# Tuning an antibody Fv against ferredoxin

The target is ferredoxin from Saccharopolyspora.

Target sequence: MRVTIDVQKCVGAGQCVFAAGDVFDQDDADGTVRLLAGGHDAAVSAGHEEAVLEAARLCPSGAVTVTT

Starting Fv, with each chain numbered sequentially: VH: QVQLQESGPGLVKPSETLSLTCTVSGGSSSINKYPLGWIRQPPGKGLEWIGSILMSRKTFYNPSLKSRVTISVDTSKNQFSLKMNSMTAADTAVYYCARGIEVRRGGRPVVLLDLFAYWGQGTLVTVSS VL: QSALTQPPSVSGAPGQRVAISCTGSSANIGGGGFVHWYQQLPRTAPKLLIYGNTYRASGVPDRFSGSQSGTSASLVITGLQPEDEADYFCQSLDITSLANVFGTGTKVTVL

Computed backbone of the complex, before any changes:
Amino acid sequence: MRVTIDVQKCVGAGQCVFAAGDVFDQDDADGTVRLLAGGHDAAVSAGHEEAVLEAARLCPSGAVTVTT
Amino acid sequence: QVQLQESGPGLVKPSETLSLTCTVSGGSSSINKYPLGWIRQPPGKGLEWIGSILMSRKTFYNPSLKSRVTISVDTSKNQFSLKMNSMTAADTAVYYCARGIEVRRGGRPVVLLDLFAYWGQGTLVTVSS
Amino acid sequence: QSALTQPPSVSGAPGQRVAISCTGSSANIGGGGFVHWYQQLPRTAPKLLIYGNTYRASGVPDRFSGSQSGTSASLVITGLQPEDEADYFCQSLDITSLANVFGTGTKVTVL
């Protein structure tokens, strides 16, 4: 599983970071989503897949997408 | 302790514009890192969210009020404000300002758009001629 | 936009258990947002009790607990005390409109 973020689509609601705090971080200045692994695309560890799927469903702007 | 205080007129005439200011003081009182919101409560009734302004300064408003509401921030005074145009008797309510809080999930700090931990005492605004 | 539905009132004797339901839709509780709960004592501002469905705010006694299932959430008070007599509101984010939605409110009466 891979996760991709689009910071330009992120409104800074914090929902996906709250859902999957071991994968995502929130920017201190504008509240937008970041990957803890860095960059805009990362592999998802097996133990985090369900939380990442929930975060993608909870993202109100579509800033978080998942591919298999 | 973080404290919030609403200020503005207690009486507004119909069709006029309400202007309220919230001053944030005490403790870790910076408004720059938190969502800021306005919520109102008609006497004897429930809470209604008016709108919020985020750290990014994007604004979000209750769709039923959006056409007549503006929220703004003055960081130099540690204040944020509400303007509401075209007031009617139905807008008579206690108006609260509120600020978010940082919570933790998976060891990471997060600030939620919809979570209000600090509230002002509220100010009653009556719309009457 | 619809408020979240709560019963208008619940009551219990001291020491009893009361539960407050909060019913929304797939756009808010069921697929969208986390539920927060506020206590409002007479003539005071709301106070945060529960955030993120189940987490107690700082200083909130463990006799207060929250849960969420489907499109509904519940606040439970065990060991009901006279000081728990207040109004209680749930809140969630509507994902489709990005609007904060409060519940209709529940008055808890201690008999």

All structures and effects on binding are computed predictions, not measurements.

## Trial 1: VH V103Y/G106K

Q: What happens with the larger side chains of VH V103Y/G106K?

A: Predicted affinity decreases. In CDR-H3, V103 originally rests against target F18, while G106 grazes target D22. The variant cannot be placed reliably, so its contacts offer no explanation.

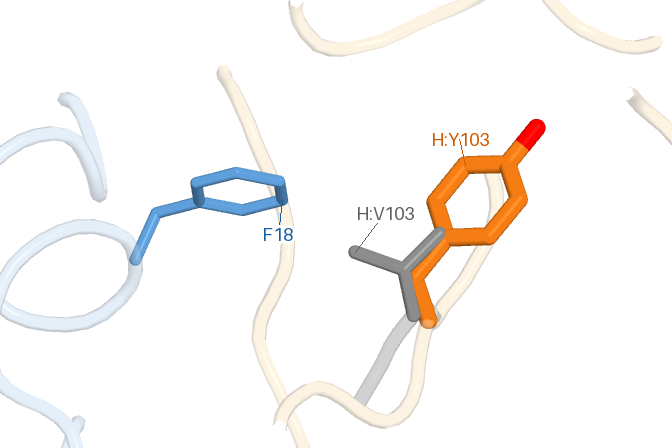
VH V103Y near target F18, with the old side chain gray, the new one orange and the target blue. Each close-up shows one of several predicted models, with close polar atoms joined by dashes; the discussion ignores those that don't recur across predictions.

## Trial 2: VL F34Y/L93F

Q: How does VL F34Y/L93F compare with the start?

A: Predicted affinity is about the same, and the start remains the current lead. VL Y34 adds a hydrogen bond to target E54, but VL F93 loses leucine's contact with target Q15, and VH L113 releases target A13. Gains and losses may cancel.

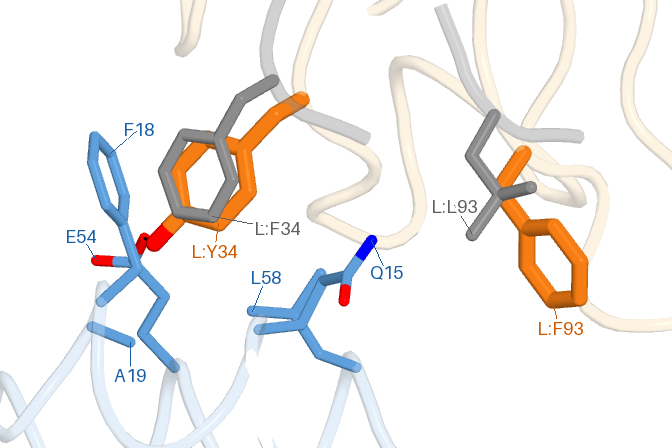
VL F34Y/L93F with target Q15, F18, A19, E54 and L58.

## Trial 3: VH M55R and VL F34Y

Q: What if VL F34Y accompanies VH M55R instead?

A: Predicted affinity increases, making this the current lead. In CDR-H2, M55 touches only target D30, whereas arginine lies along target A29, D30 and G31 and hydrogen-bonds to Q26 and the D28 backbone. Its positive charge plausibly suits this acidic loop. VL Y34 again bonds to target E54, which also gains a salt bridge with VH R105. Neither substitution can be credited alone.

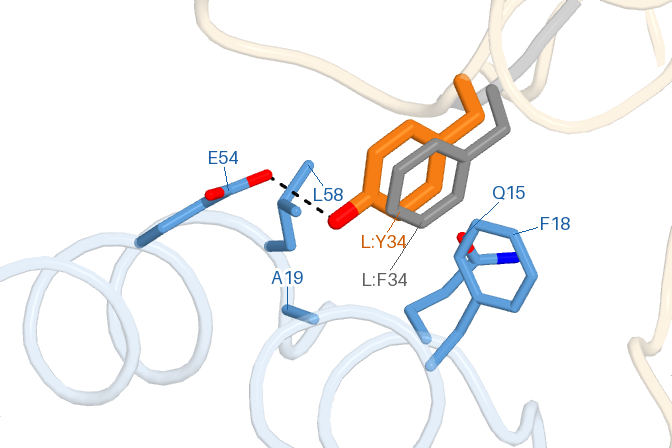
VL F34Y with target Q15, F18, A19, E54 and L58.

## Trial 4: VH G107Y and VL V35I/T96I

Q: What does VH G107Y with VL V35I/T96I do?

A: The combination is predicted to stabilize the complex and is carried forward. None of these positions contacts the target steadily, before or after, so the effect may be indirect. VH R108 gains a salt bridge with target D25, VH R105 bonds to the target F18 backbone, and VL I95 reaches target L58.

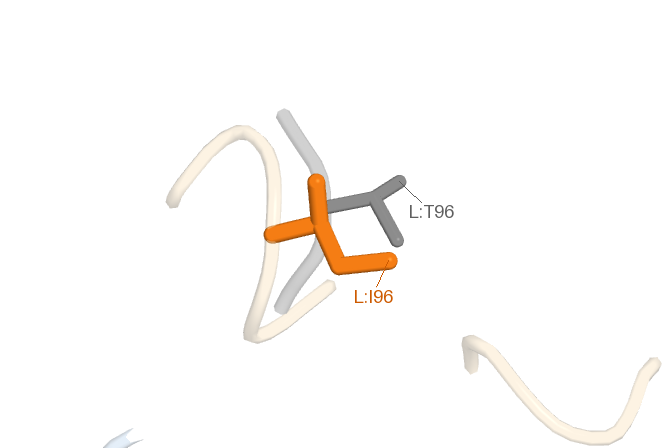
VL T96I, with no target residue close enough to draw.

## Trial 5: VH L54P/R105F and VL Y55I

Q: How does the current lead respond to VH L54P/R105F with VL Y55I?

A: Predicted affinity decreases sharply. VH R105 lies against target F18 and bonds to its backbone; phenylalanine cannot donate that bond and meets target G21 instead. VL I55 still touches target F18, and VH P54 remains peripheral. A poorer fit around target F18 is one possible cause.

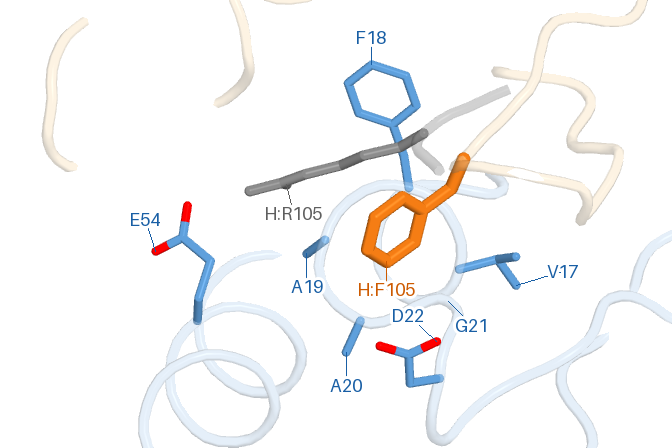
VH R105F with target V17 through D22 and E54.

## Trial 6: VL G33L/Y51L

Q: What comes of introducing leucines through VL G33L/Y51L?

A: They are predicted to destabilize the complex greatly. VL L33 settles against target L58, and framework residue VL L51 still meets target F18. However, VL L93 loses target Q15 and VL I95 loses target L58, suggesting a disturbance of neighbouring CDR-L3.

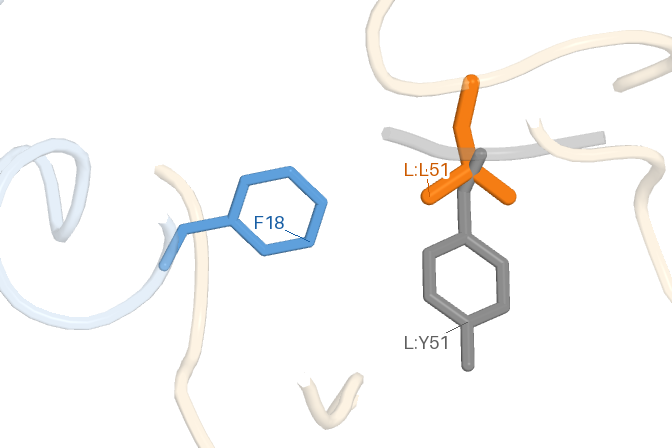
VL Y51L beside target F18.

## Trial 7: VH R105D/L112S

Q: How does VH R105D/L112S fare in CDR-H3?

A: There is a large decrease in predicted affinity. VH L112 covers target G14, Q15 and F18, while serine offers only a backbone hydrogen bond to target Q26. VH D105 touches target F18 without arginine's backbone bond. Lost hydrophobic packing and added negative charge near an acidic target could both contribute.

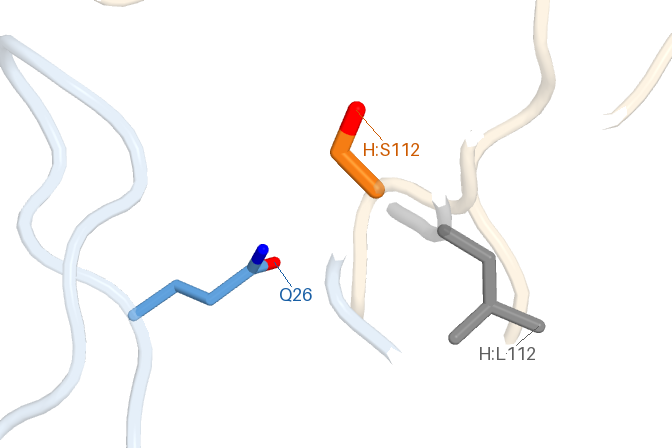
VH L112S near target Q26, with the old binder laid onto the new pose.

## Trial 8: VH R108Y and VL Y34W/G52Y

Q: What follows from the aromatic substitutions VH R108Y and VL Y34W/G52Y?

A: Predicted affinity decreases steeply. VH Y108 still touches target D25 and L36 but lacks arginine's salt bridge to D25 and bond to the G21 backbone. VL W34 loses the target E54 bond, while VL Y52 makes one and meets target F18. The added aromatic contact apparently fails to compensate.

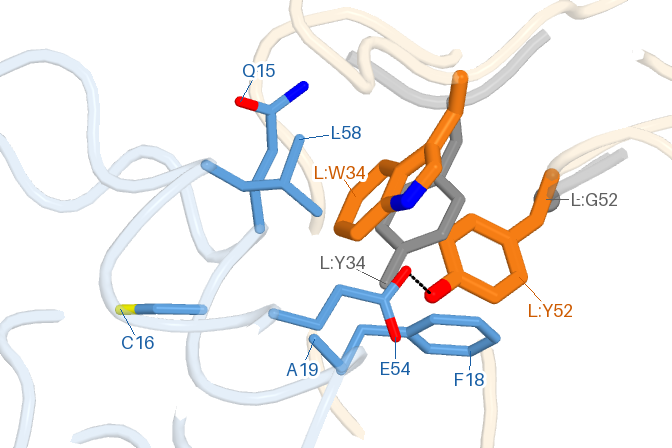
VL Y34W/G52Y with target Q15, F18, A19, E54 and L58.

## Trial 9: VL G33Q

Q: What does VL G33Q do alone?

A: It is predicted to destabilize the complex. Glutamine, like glycine, only brushes target L58. VL L98 gains target P60, but VH R105 loses its bond to the target F18 backbone. Together with trial 6, this suggests that CDR-L1 benefits from glycine's small size or flexibility here.

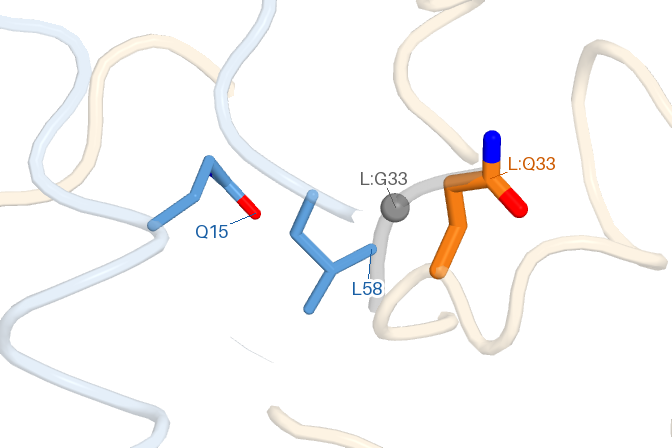
VL G33Q with target Q15 and L58.

## Trial 10: VL Y34R

Q: What happens when VL Y34R exchanges a ring for a charge?

A: Predicted affinity decreases greatly. Tyrosine fits against target F18, A19 and L58 and bonds to E54, whereas arginine retains only F18. This largely hydrophobic patch seems to suit tyrosine better than a flexible cation, despite the nearby acid.

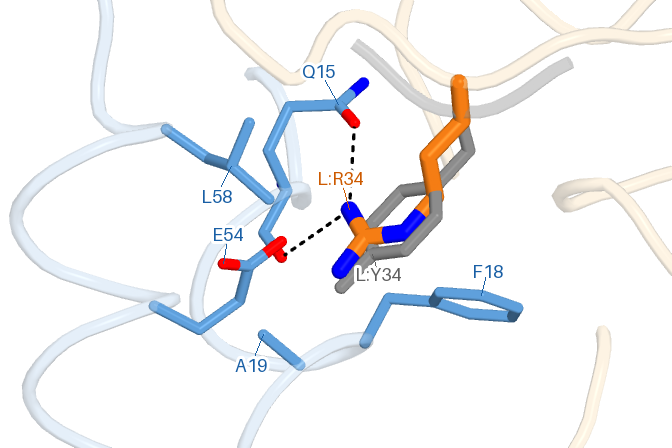
VL Y34R with target Q15, F18, A19, E54 and L58.

## Trial 11: VH R108Y/L113D

Q: Where does VH R108Y/L113D take the design?

A: The pair is predicted to destabilize the complex. VH Y108 keeps only target L36, again forfeiting the D25 salt bridge. VH D113 loses leucine's packing and backbone pairing with target A13. Either loss could account for the result.

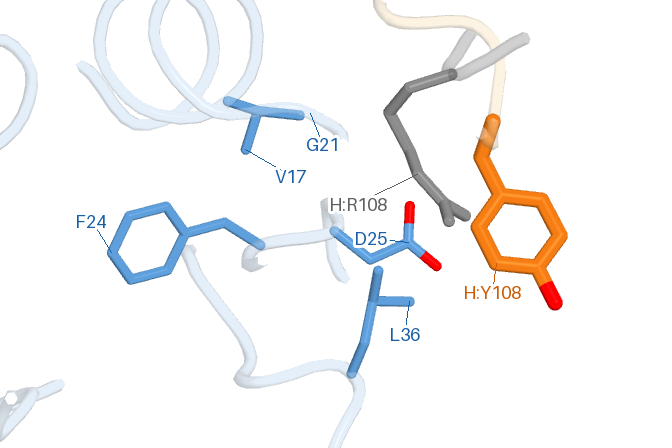
VH R108Y with target V17, G21, F24, D25 and L36.

## Trial 12: VL G31Q/I95K

Q: How do the polar side chains of VL G31Q/I95K fare?

A: Predicted affinity is essentially unchanged, so the current lead stays. VL K95 trades isoleucine's packing against target L58 and P60 for a hydrogen bond to the target R57 backbone, perhaps an even exchange. VL Q31 finds no lasting contact.

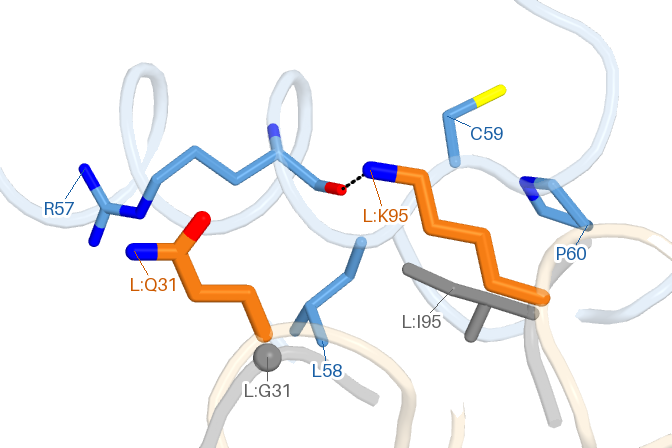
VL G31Q/I95K with target R57, L58, C59 and P60.

## Trial 13: VL Y34W/L93I

Q: What is the effect of VL Y34W/L93I?

A: It is predicted to destabilize the complex substantially. VL W34 keeps tyrosine's packing partners but bonds to target Q15 instead of E54. VL I93 scarcely reaches target Q15, and VL I95 loses target L58 and P60. The larger ring or altered branching may displace CDR-L3.

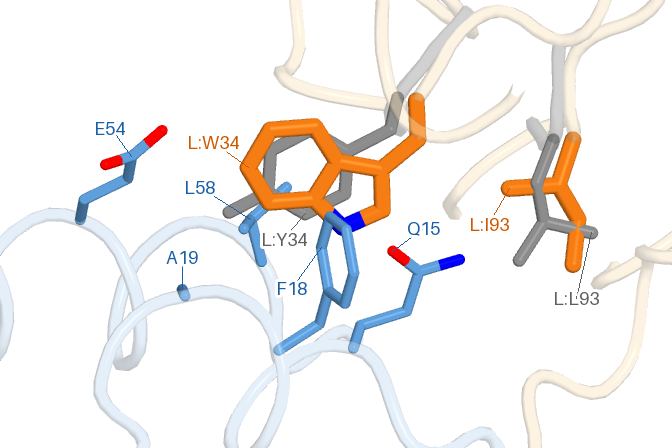
VL Y34W/L93I with target Q15, F18, A19, E54 and L58.

## Trial 14: VH R55G/V110S and VL Y55L

Q: What results from the smaller side chains of VH R55G/V110S and VL Y55L?

A: Predicted affinity decreases. VH G55 gives up arginine's hold on the target loop from D28 to G31. VH S110 keeps target V17 and F18 but loses G14, while VL L55 still meets target F18. The released loop is a plausible cause, though not an isolated one.

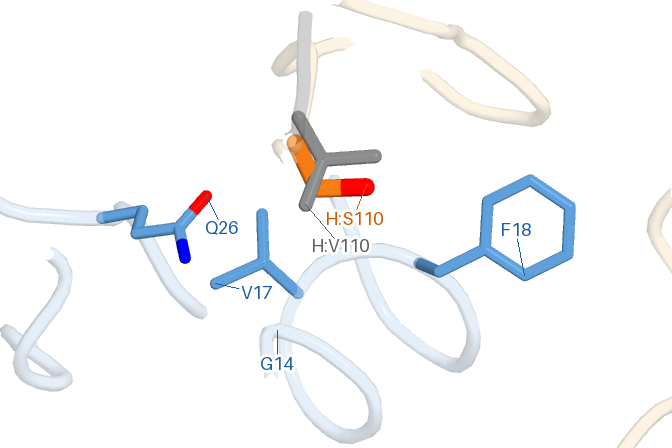
VH V110S with target G14, V17, F18 and Q26.

## Trial 15: VH D114Y

Q: What happens when VH D114Y replaces an acid in CDR-H3?

A: Predicted affinity holds about level, and the substitution is not kept. Aspartate's hydrogen bond to target Q15 disappears, and tyrosine makes no stable contact. VL Y34 picks up packing and a backbone bond with target Q15, which may compensate.

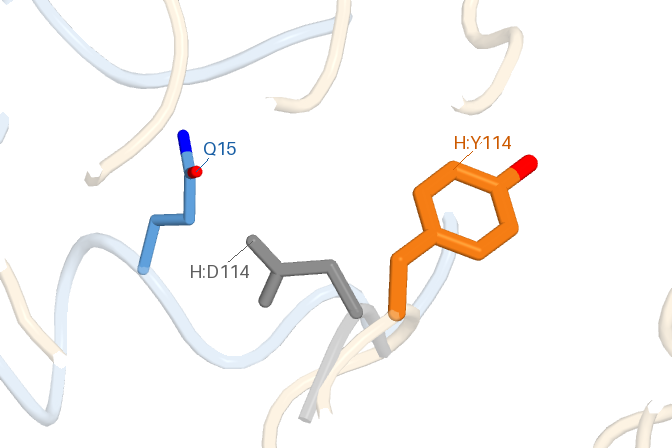
VH D114Y near target Q15.

## Trial 16: VL G33L/Y34F

Q: How does VL G33L/Y34F compare with the current lead?

A: A steep decrease in predicted affinity follows. VL L33 now touches target Q15, VL F34 keeps its packing but lacks the hydroxyl for target E54, and VL I95 loses target L58. The missing hydroxyl may matter, but every variant replacing VL G33 fares worse.

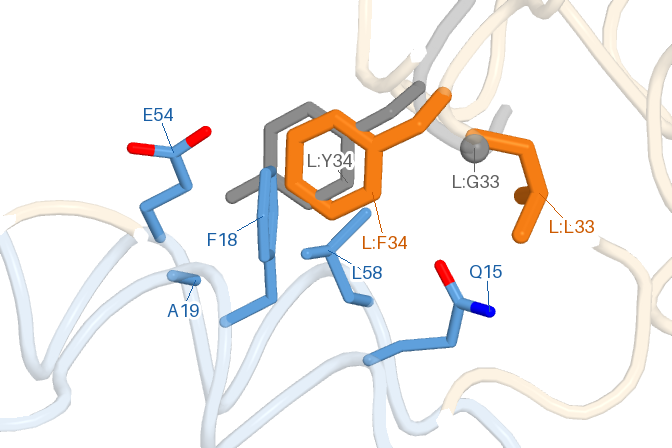
VL G33L/Y34F with target Q15, F18, A19, E54 and L58.

## Trial 17: VL G32Y

Q: What does VL G32Y do at the neighbouring glycine?

A: Predicted affinity increases, and this becomes the current lead. VL Y32 preserves glycine's backbone hydrogen bond to target R57, while VH Y107 gains a bond to target D22. The new ring's own contacts do not explain the gain; it may steady the loop.

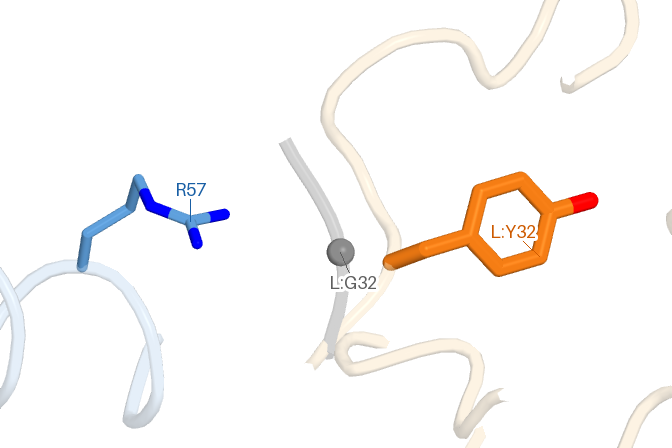
VL G32Y beside target R57.

## Trial 18: VH L54D and VL L98F

Q: What comes of pairing VH L54D with VL L98F?

A: The pair is predicted to stabilize the complex and is kept. In CDR-L3, F98 extends leucine's contact with target V11 to include A13, while VH D54 only skims target V11. VL Y34 gains a backbone bond to target Q15 as VH D114 loses its bond there, and VH Y107 loses its bond to target D22. Broader hydrophobic coverage may help, but neither substitution is tested alone.

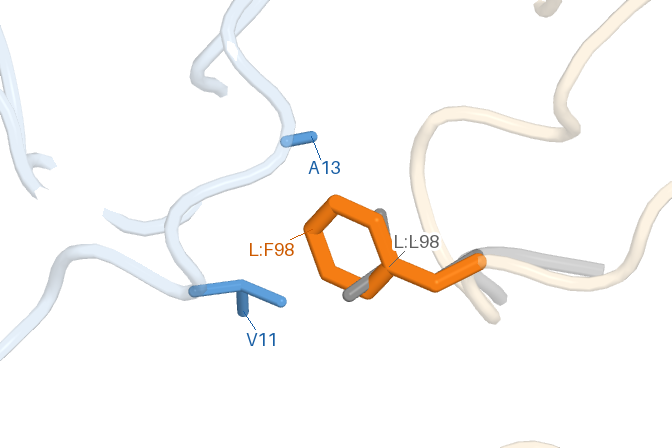
VL L98F with target V11 and A13.

## The resulting design

The best design comes from trial 18, with predicted affinity far above the start. It carries VH L54D/M55R/G107Y and VL G32Y/F34Y/V35I/T96I/L98F.

Final Fv: VH: QVQLQESGPGLVKPSETLSLTCTVSGGSSSINKYPLGWIRQPPGKGLEWIGSIDRSRKTFYNPSLKSRVTISVDTSKNQFSLKMNSMTAADTAVYYCARGIEVRRGYRPVVLLDLFAYWGQGTLVTVSS VL: QSALTQPPSVSGAPGQRVAISCTGSSANIGGYGYIHWYQQLPRTAPKLLIYGNTYRASGVPDRFSGSQSGTSASLVITGLQPEDEADYFCQSLDIISFANVFGTGTKVTVL

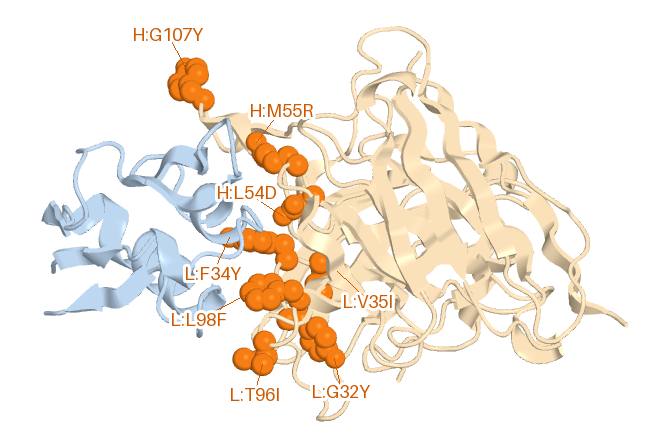
The final complex, with the target pale blue, the binder pale orange and side chains that differ from the start as orange spheres.

## What this target wants

The predictions favor hydrophobic and aromatic side chains around target F18, supplied by VH V103, V110 and L112 and VL Y34, Y51 and Y55. VL I95 and F98 extend this coverage to target L58, P60, V11 and A13, although a variant with lysine at VL 95 is tolerated. The backbones of VH V111 and L113 bond to target Q26 and A13, and the CDR-L1 backbone holds target R57.

Around this core, the predictions favor arginines that both pack and hydrogen-bond: VH R55 along target D28 to G31, VH R105 at the target F18 backbone, and VH R108 at target G21 and D25.

They disfavor glutamine at VL 33 and arginine at VL 34. Combined substitutions, where blame is less certain, also argue against leucine at VL 33 or 51, tryptophan at VL 34, removing those VH arginines, and making VH V110, L112 or L113 polar.